# Fitting a nanobody to a DUF4399 domain

The surface this nanobody covers is a patch of strands and loops, rich in tryptophan and histidine, on a DUF4399 domain-containing protein from Actinomycetes. Every structure and outcome here is a computational prediction, with no assay behind it.

The target: MVPLPSQPPPSLVVDAPLPDQLAMGLVVLRYRAENLRIVPVYGPAALDVSPRIGHIHVTVDDAAWHWADGSGEPLIIQSLPPGPHKVWIGLADPTHKILDQKTVNFVVPVHNGHH

The starting nanobody: QVKLQQSGGGLVQPGGSLRLSCAASESDFSLRALGWYRQAPGNQRELVATINFIDKTKYADSVKGRFTISRDNAKNTVYLQMNNLEPGDTAVYYCNLIIAKSPRSFINYWGQGTQVTVSS

The predicted pose of the binder on its target:
């Protein structure tokens, strides 16, 4: 067990959307956290877990709302209209304090036959 | 379920100020997106201002520089400070709280509405 003060700082890495899925209008974002394990465990007592645990928060296109995701699975976002978009991802501790963040910008193409 | 209780409306002269309040029965208030909307007779409800969980704000163009949204997480309350009011600001104002569970699943909660009337 590594003491919390001596651990390297947590950081977030987010990949560009998977290109084949984006071409079909499906946004798939892979991500990982360095020096933090993504798990769906929350609350102040979870701050004592070592190595660090946490989760992410996600906002699409500067929407006022967001959601939390502790699954560690790739983010899947459907049904965005054609044109430019962005996704903000915040890496958070179990009390929802933001530790790092990234924004991914991309363009959703126009689809033939899509309704 | 979330309950939103509004207060602070009324009649004011042009150029005047009002502060709207909206108190929420919500244990995770600090995580929520909050907003103010307004609806004048014969019009659709329109966005006035939003504030997200990290205090990032957005405003309708018609109110920028005159209105300020803020939140007090200790009191579970969102505010709209309205300065330099114009007759075009006359409407019923609604506070809004959003709980999101996924990119496709979110729930809007609305306050009961507060009348704001700007006339001489």
């Amino acid at each position: 067990m590594v003491p919390l003060p001596s651990q390297p700082p947590p950081s977030l890495v987010v990949d560009a959307p998977l290109p084949d899925q984006l071409a079909m209008g499906l946004v798939v974002l892979r991500y990982r956290a360095e020096n933090l394990r993504i798990v769906p465990v929350y609350g102040p007592a979870a701050l004592d877990v070592s190595p660090r645990i946490g989760h992410i928060h996600v906002t699409v296109d500067d929407a006022a709302w967001h959601w939390a995701d502790g699954s560690g699975e790739p983010l899947i976002i459907q049904s965005l209209p054609p044109g430019p978009h962005k996704v903000w991802i915040g890496l958070a501790d179990p009390t929802h304090k933001i530790l790092d963040q990234k924004t991914v910008n991309f363009v959703v193409p126009v689809h033939n036959g899509h309704h | 379920q979330v309950k939103l209780q509004q207060s602070g409306g009324g009649l004011v002269q042009p150029g005047g100020s009002l502060r709207l309040s909206c108190a929420a029965s919500e244990s995770d208030f600090s995580l929520r997106a909050l907003g103010w909307y307004r609806q004048a007779p014969g019009n659709q409800r329109e966005l006035v201002a939003t504030i997200n969980f990290i205090d990032k704000t957005k405003y309708a163009d018609s109110v920028k520089g005159r209105f300020t949204i803020s939140r007090d997480n200790a009191k579970n309350t969102v505010y709209l400070q309205m300065n330099n009011l114009e007759p075009g600001d006359t409407a019923v104002y609604y506070c809004n709280l959003i709980i999101a569970k996924s990119p496709r699943s979110f729930i809007n909660y609305w306050g009961q509405g507060t009348q704001v009337t700007v006339s001489s």

Residues are numbered sequentially along each chain, not by an antibody scheme. Each design is compared with the parent sequence, the best one so far, and replacements are always in the nanobody.

## The CDR3 and CDR2 loops

What does changing arginine 104 to leucine do? This CDR3 residue has no known partner, because the starting nanobody cannot be placed reliably on the target.

Prediction: The replacement is tolerated, but not kept. Trading charge for a hydrophobic side chain leaves the placement just as uncertain.

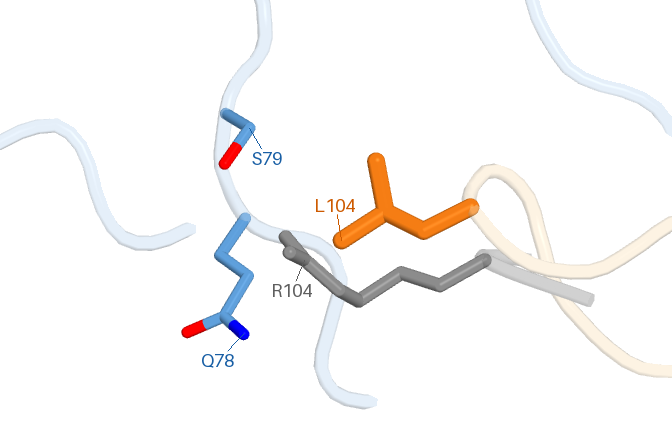
Arginine 104 to leucine near target Gln78 and Ser79, with the old side chain gray, the new one orange and target residues blue. The close-ups each come from a single predicted structure, whose polar contacts are dashed; the text follows the consensus of the predictions, so the two can differ.

How about serine 102 to isoleucine, in the same unplaced loop?

Prediction: Computed binding goes down. There is still no reliable pose to explain why, though a branched, greasy side chain may suit this loop poorly.

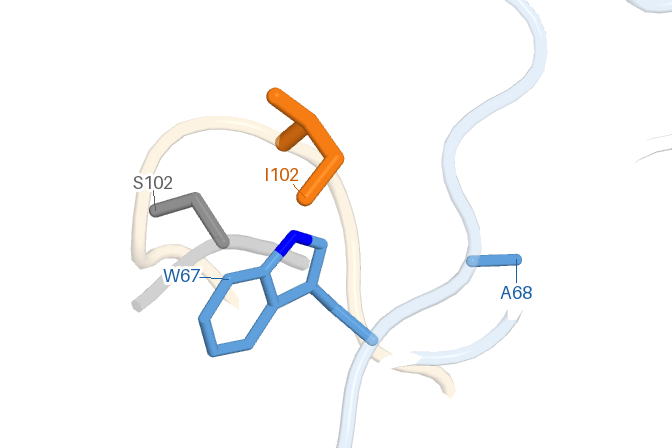
Serine 102 to isoleucine, with target Trp67 and Ala68.

What if phenylalanine 53 to leucine, in CDR2, is paired with phenylalanine 106 to glycine, in CDR3? Neither ring has defined contacts.

Prediction: The pair is deleterious. The complex remains unresolved, and either change could be responsible.

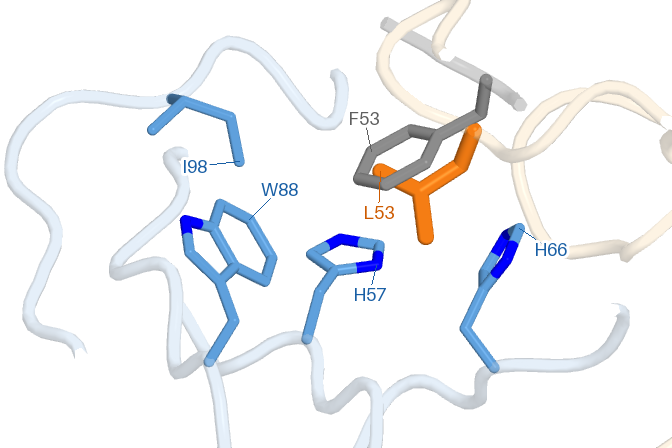
Phenylalanine 53 to leucine, with target His57, His66, Trp88 and Ile98.

And phenylalanine 106 to valine, alone, on the same unplaced parent?

Prediction: This is advantageous, and becomes the parent sequence. A credible pose appears, with Val106 against target Trp65. Valine probably offers the indole a nonpolar surface where a rigid ring fits awkwardly.

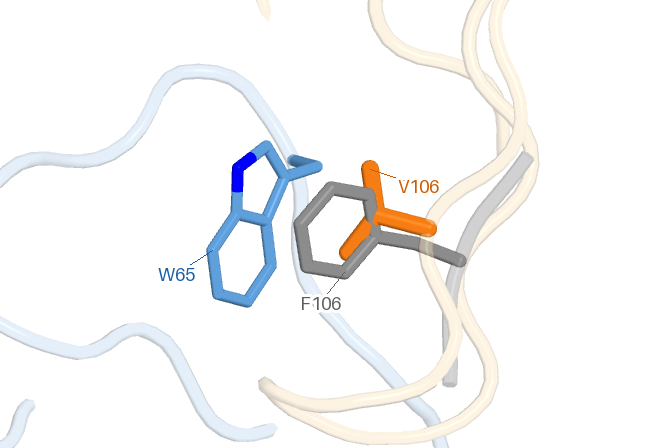
Phenylalanine 106 to valine, with target Trp65.

What comes of serine 102 to asparagine? The serine now grazes target Trp65 and Trp67.

Prediction: The effect is neutral, and serine stays. Asparagine brushes only Trp67, and the nanobody's Pro103 loses its packing on Trp65. These peripheral contacts seem to matter little.

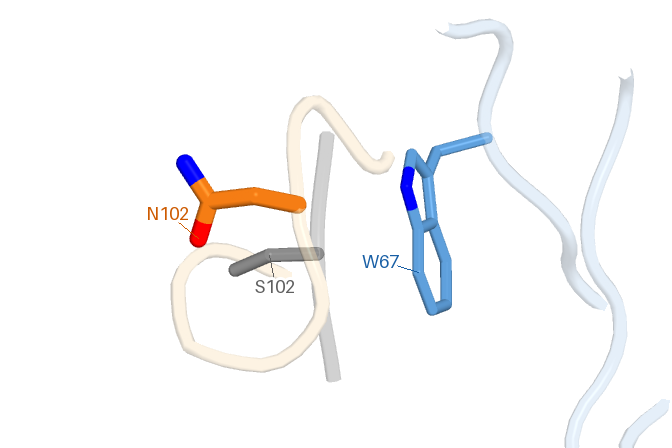
Serine 102 to asparagine, with target Trp67.

## Along the target's Trp65 and His96 loops

What happens with leucine 31 to isoleucine plus alanine 100 to phenylalanine? In CDR1, Leu31 rests on target His96 and its backbone hydrogen-bonds to His66. In CDR3, Ala100 sits against target Trp65.

Prediction: Computed binding falls sharply, and no dependable pose remains. A ring may not fit in alanine's space, but this design cannot separate the two changes.

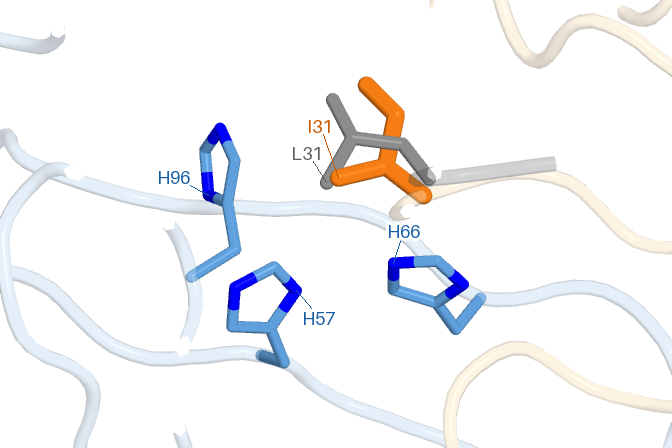
Leucine 31 to isoleucine, laid onto the parent's pose, with target His57, His66 and His96.

Does lysine 101 to aspartate matter? This CDR3 lysine only skims target Trp67.

Prediction: The charge reversal is tolerated, though not adopted. Aspartate skims the same ring, suggesting that charge counts for little here.

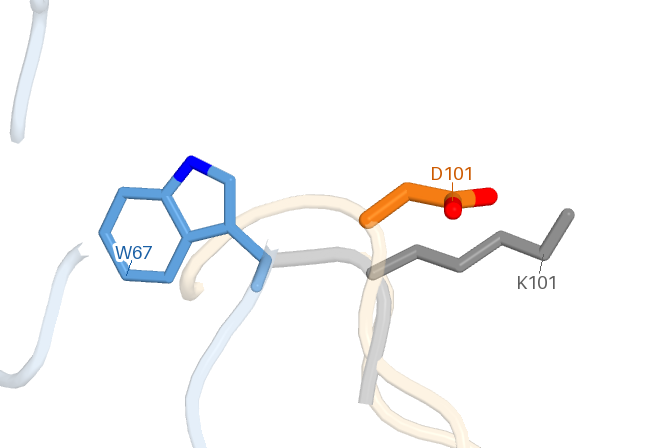
Lysine 101 to aspartate, with target Trp67.

What about the nanobody's isoleucine 98 to serine? This CDR3 side chain leans on target Trp65.

Prediction: Computed binding holds about level, and isoleucine stays. Serine hardly reaches the ring, so the larger side chain's packing appears dispensable.

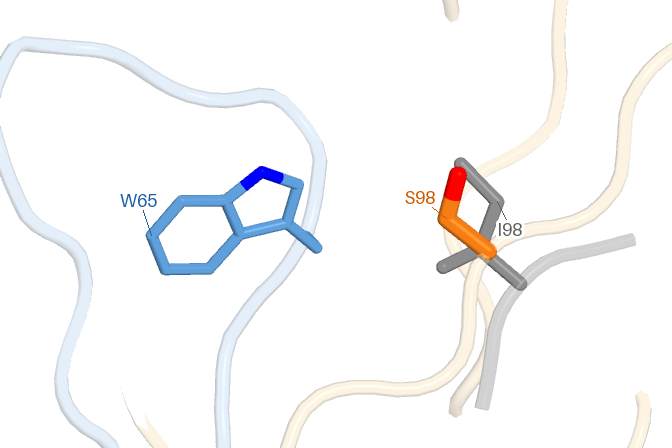
Nanobody isoleucine 98 to serine, with target Trp65.

How does leucine 31 to isoleucine fare by itself? Again, the leucine touches target His96 and bonds to His66 through its backbone.

Prediction: It is neutral, and the parent is unchanged. Ile31 keeps the His96 contact, while the hydrogen bond and nanobody Ala33's packing on Trp65 disappear. This points to Phe100, alone or in combination, as the trouble in the earlier pair.

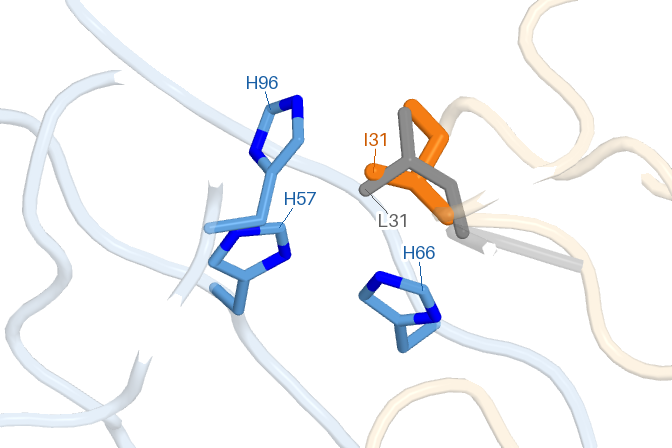
Leucine 31 to isoleucine, with target His57, His66 and His96.

And leucine 31 to threonine, which puts a polar group at that same contact?

Prediction: Threonine is tolerated too, but leucine stays. Thr31 still meets target His96, though the His66 bond and nanobody Pro103's contact with Trp65 are lost. Modest packing seems to be enough here.

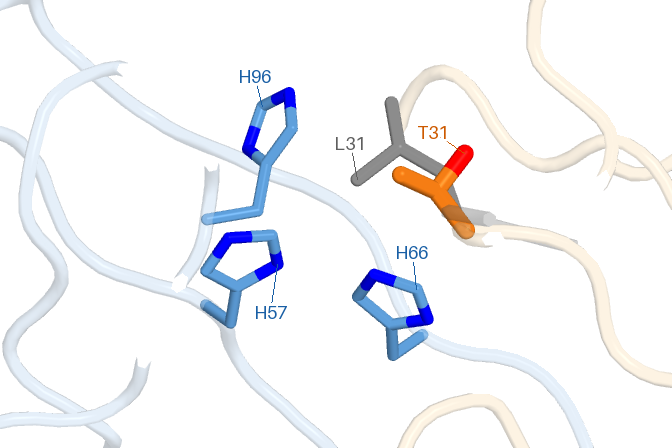
Leucine 31 to threonine, with target His57, His66 and His96.

## CDR2, CDR1 and the aromatic patch

What follows from phenylalanine 53 to methionine together with valine 106 to proline? Phe53 nestles among the target's His57, His66, Trp88 and Ile98, while Val106 lies on Trp65.

Prediction: The combination is severely damaging, and the nanobody can no longer be placed. Methionine gives up a flat ring and proline constrains the backbone, so either could be the cause.

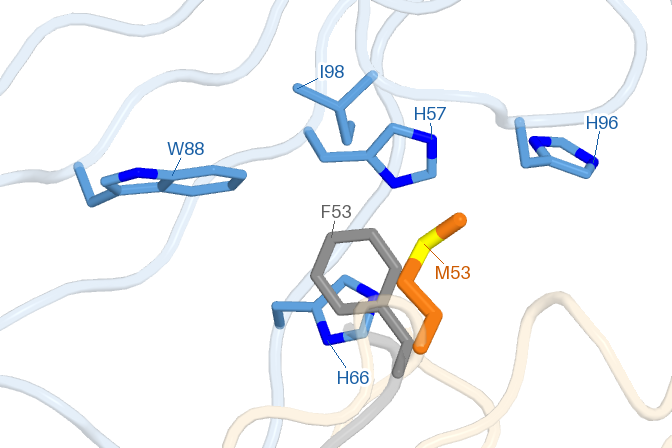
Phenylalanine 53 to methionine, with target His57, His66, Trp88, His96 and Ile98.

What does alanine 33 to methionine do? This CDR1 methyl group touches target Ala64 and Trp65.

Prediction: Computed binding drops steeply, and the pose dissolves. The nanobody probably sits too close to the target loop here to house a long side chain.

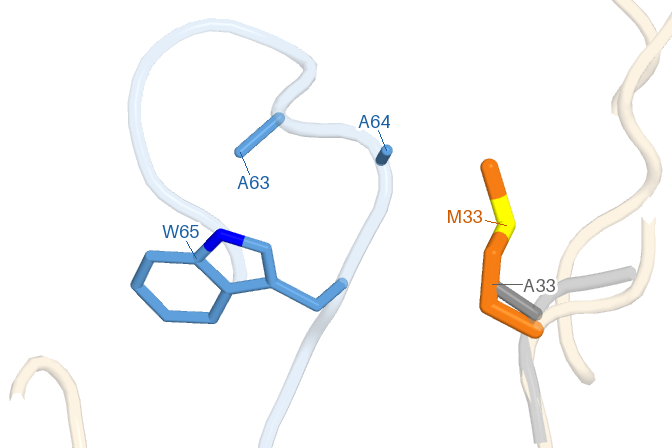
Alanine 33 to methionine, with target Ala63, Ala64 and Trp65.

How do phenylalanine 53 to tryptophan and lysine 101 to arginine work together? Phe53 contacts the target's His57, His66, Trp88 and Ile98, and Lys101 grazes Trp67.

Prediction: They are strongly beneficial, and both enter the parent sequence. Trp53 keeps all those partners, Arg101 brushes target Trp67 and Ala68, and nanobody Pro103 comes off Trp65. The broader indole plausibly fills the aromatic patch better, but neither replacement is tested alone.

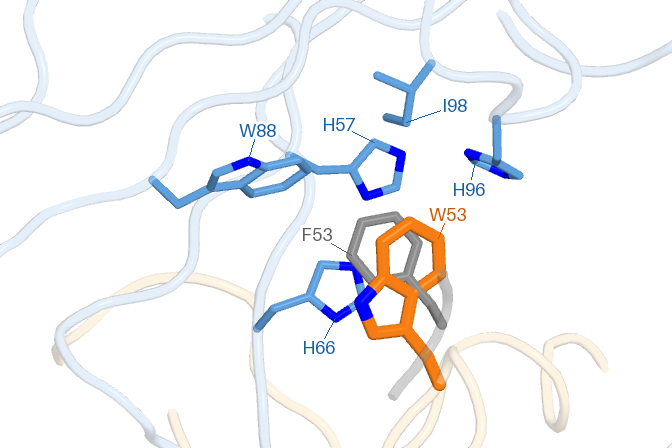
Phenylalanine 53 to tryptophan, with target His57, His66, Trp88, His96 and Ile98.

## CDR3, from target Gln78 to Trp65

What about arginine 104 to histidine? In this parent, the arginine lies against target Gln78 and hydrogen-bonds to it.

Prediction: Computed binding goes up, and histidine is carried forward. It packs against target Ile77 and Gln78 and bonds to the Gln78 backbone. A compact polar ring likely fits this strand more snugly than a long, flexible chain.

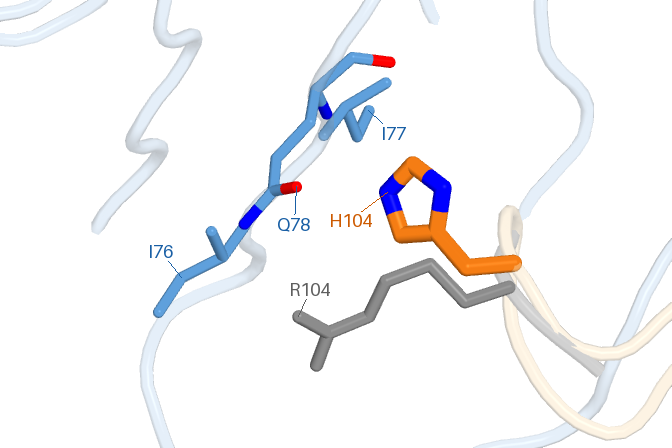
Arginine 104 to histidine, with target Ile76, Ile77 and Gln78.

Next door, what does proline 103 to glycine do? The proline rests on target Trp67 and Ile77.

Prediction: It is highly deleterious. Glycine only grazes target Trp67 and Ile76. The nanobody's His104 loses its hold on Gln78 and meets Val60, while its Ala100 picks up target His66. Proline probably both supplies packing and holds the loop in shape.

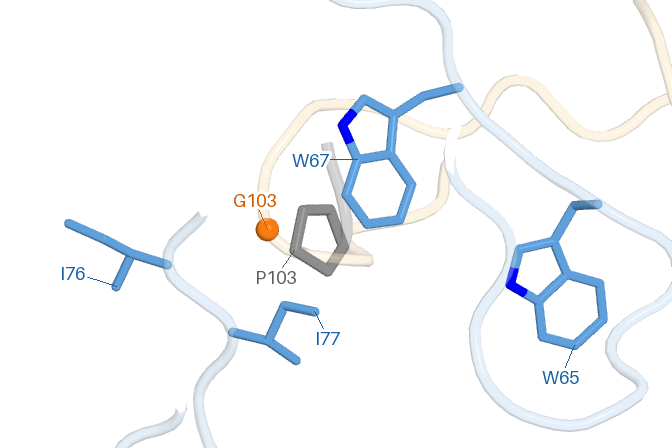
Proline 103 to glycine, with target Trp65, Trp67, Ile76 and Ile77.

What is the effect of valine 106 to arginine with isoleucine 107 to tyrosine? Val106 touches target Trp65, and its CDR3 neighbour has no lasting target contact.

Prediction: The pair is neutral, and is not kept. Arg106 still lies on Trp65, perhaps because its flexible chain can settle along the indole. Tyr107 finds no stable partner either.

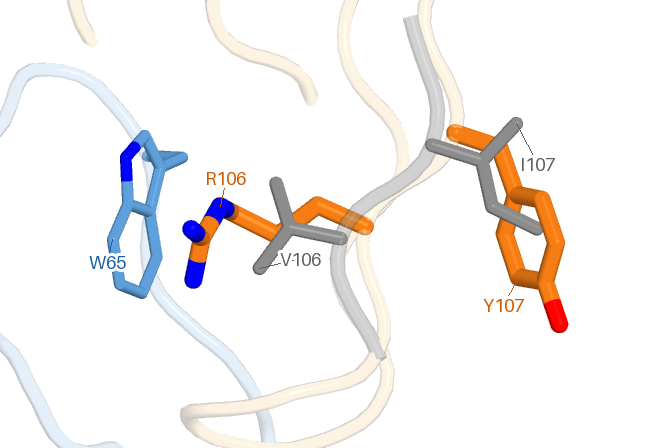
Valine 106 to arginine and isoleucine 107 to tyrosine, with target Trp65.

And serine 102 to threonine with valine 106 to tyrosine? The serine lightly touches target Trp65 and Trp67, and the valine sits on Trp65.

Prediction: Computed binding goes far down. Thr102 brushes Trp67 and Tyr106 still packs on Trp65, so contacts hardly explain it. Both changes echo earlier, less favored residues: a beta-branched one at 102 and an aromatic one at 106.

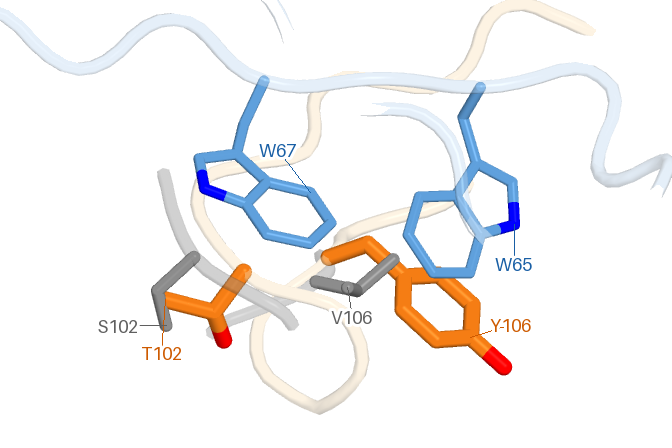
Valine 106 to tyrosine and serine 102 to threonine, with target Trp65 and Trp67.

What happens with the nanobody's isoleucine 98 to glycine, at its contact with target Trp65?

Prediction: The replacement is very damaging, leaving no trustworthy pose. Since serine is tolerated here in an earlier parent, lost packing is probably not the whole story. Glycine may loosen the base of CDR3.

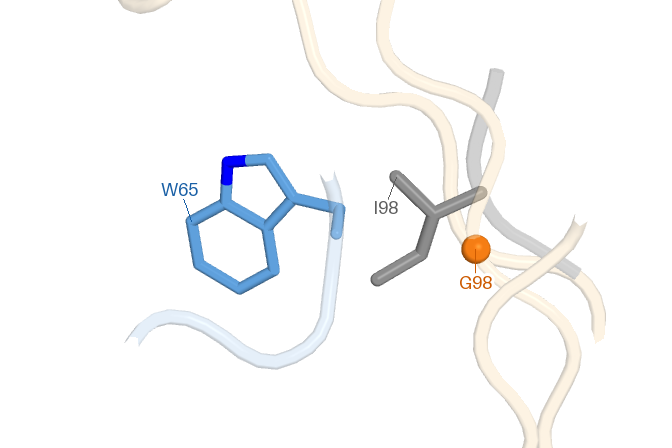
Nanobody isoleucine 98 to glycine, with target Trp65.

## The whole interface

The best design carries phenylalanine 53 to tryptophan, lysine 101 to arginine, arginine 104 to histidine and phenylalanine 106 to valine. Its predicted binding is far better than the starting nanobody's, and its interface is modelled with confidence.

Its sequence: QVKLQQSGGGLVQPGGSLRLSCAASESDFSLRALGWYRQAPGNQRELVATINWIDKTKYADSVKGRFTISRDNAKNTVYLQMNNLEPGDTAVYYCNLIIARSPHSVINYWGQGTQVTVSS

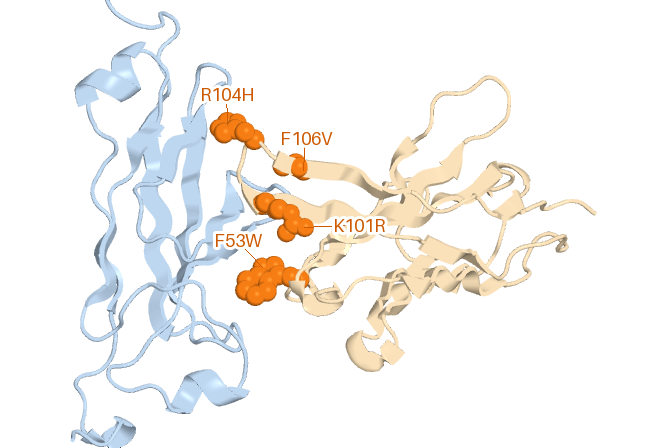
The final complex, with the target pale blue, the nanobody pale orange and side chains that differ from the start as orange spheres.

The predictions favor a binder that surrounds target Trp65 with modest nonpolar side chains, here Ala33, Ile98, Ala100 and Val106. They also favor a broad aromatic at 53 against the target's His57, His66, Trp88 and Ile98, although tryptophan's gain comes paired with Arg101. At the CDR3 tip, they prefer proline at 103 on target Trp67 and Ile77, and histidine at 104 reaching the Gln78 backbone.

Around these, the nanobody's Leu31 covers target His96, Asn52 meets Ala64, and Lys58 hydrogen-bonds to the Asp62 backbone. Positions 31 and 101 look forgiving, and 102 accepts serine or asparagine.

The predictions argue against bulk at 33 and probably 100, glycine at 98 or 103, isoleucine at 102, and an aromatic ring at 106.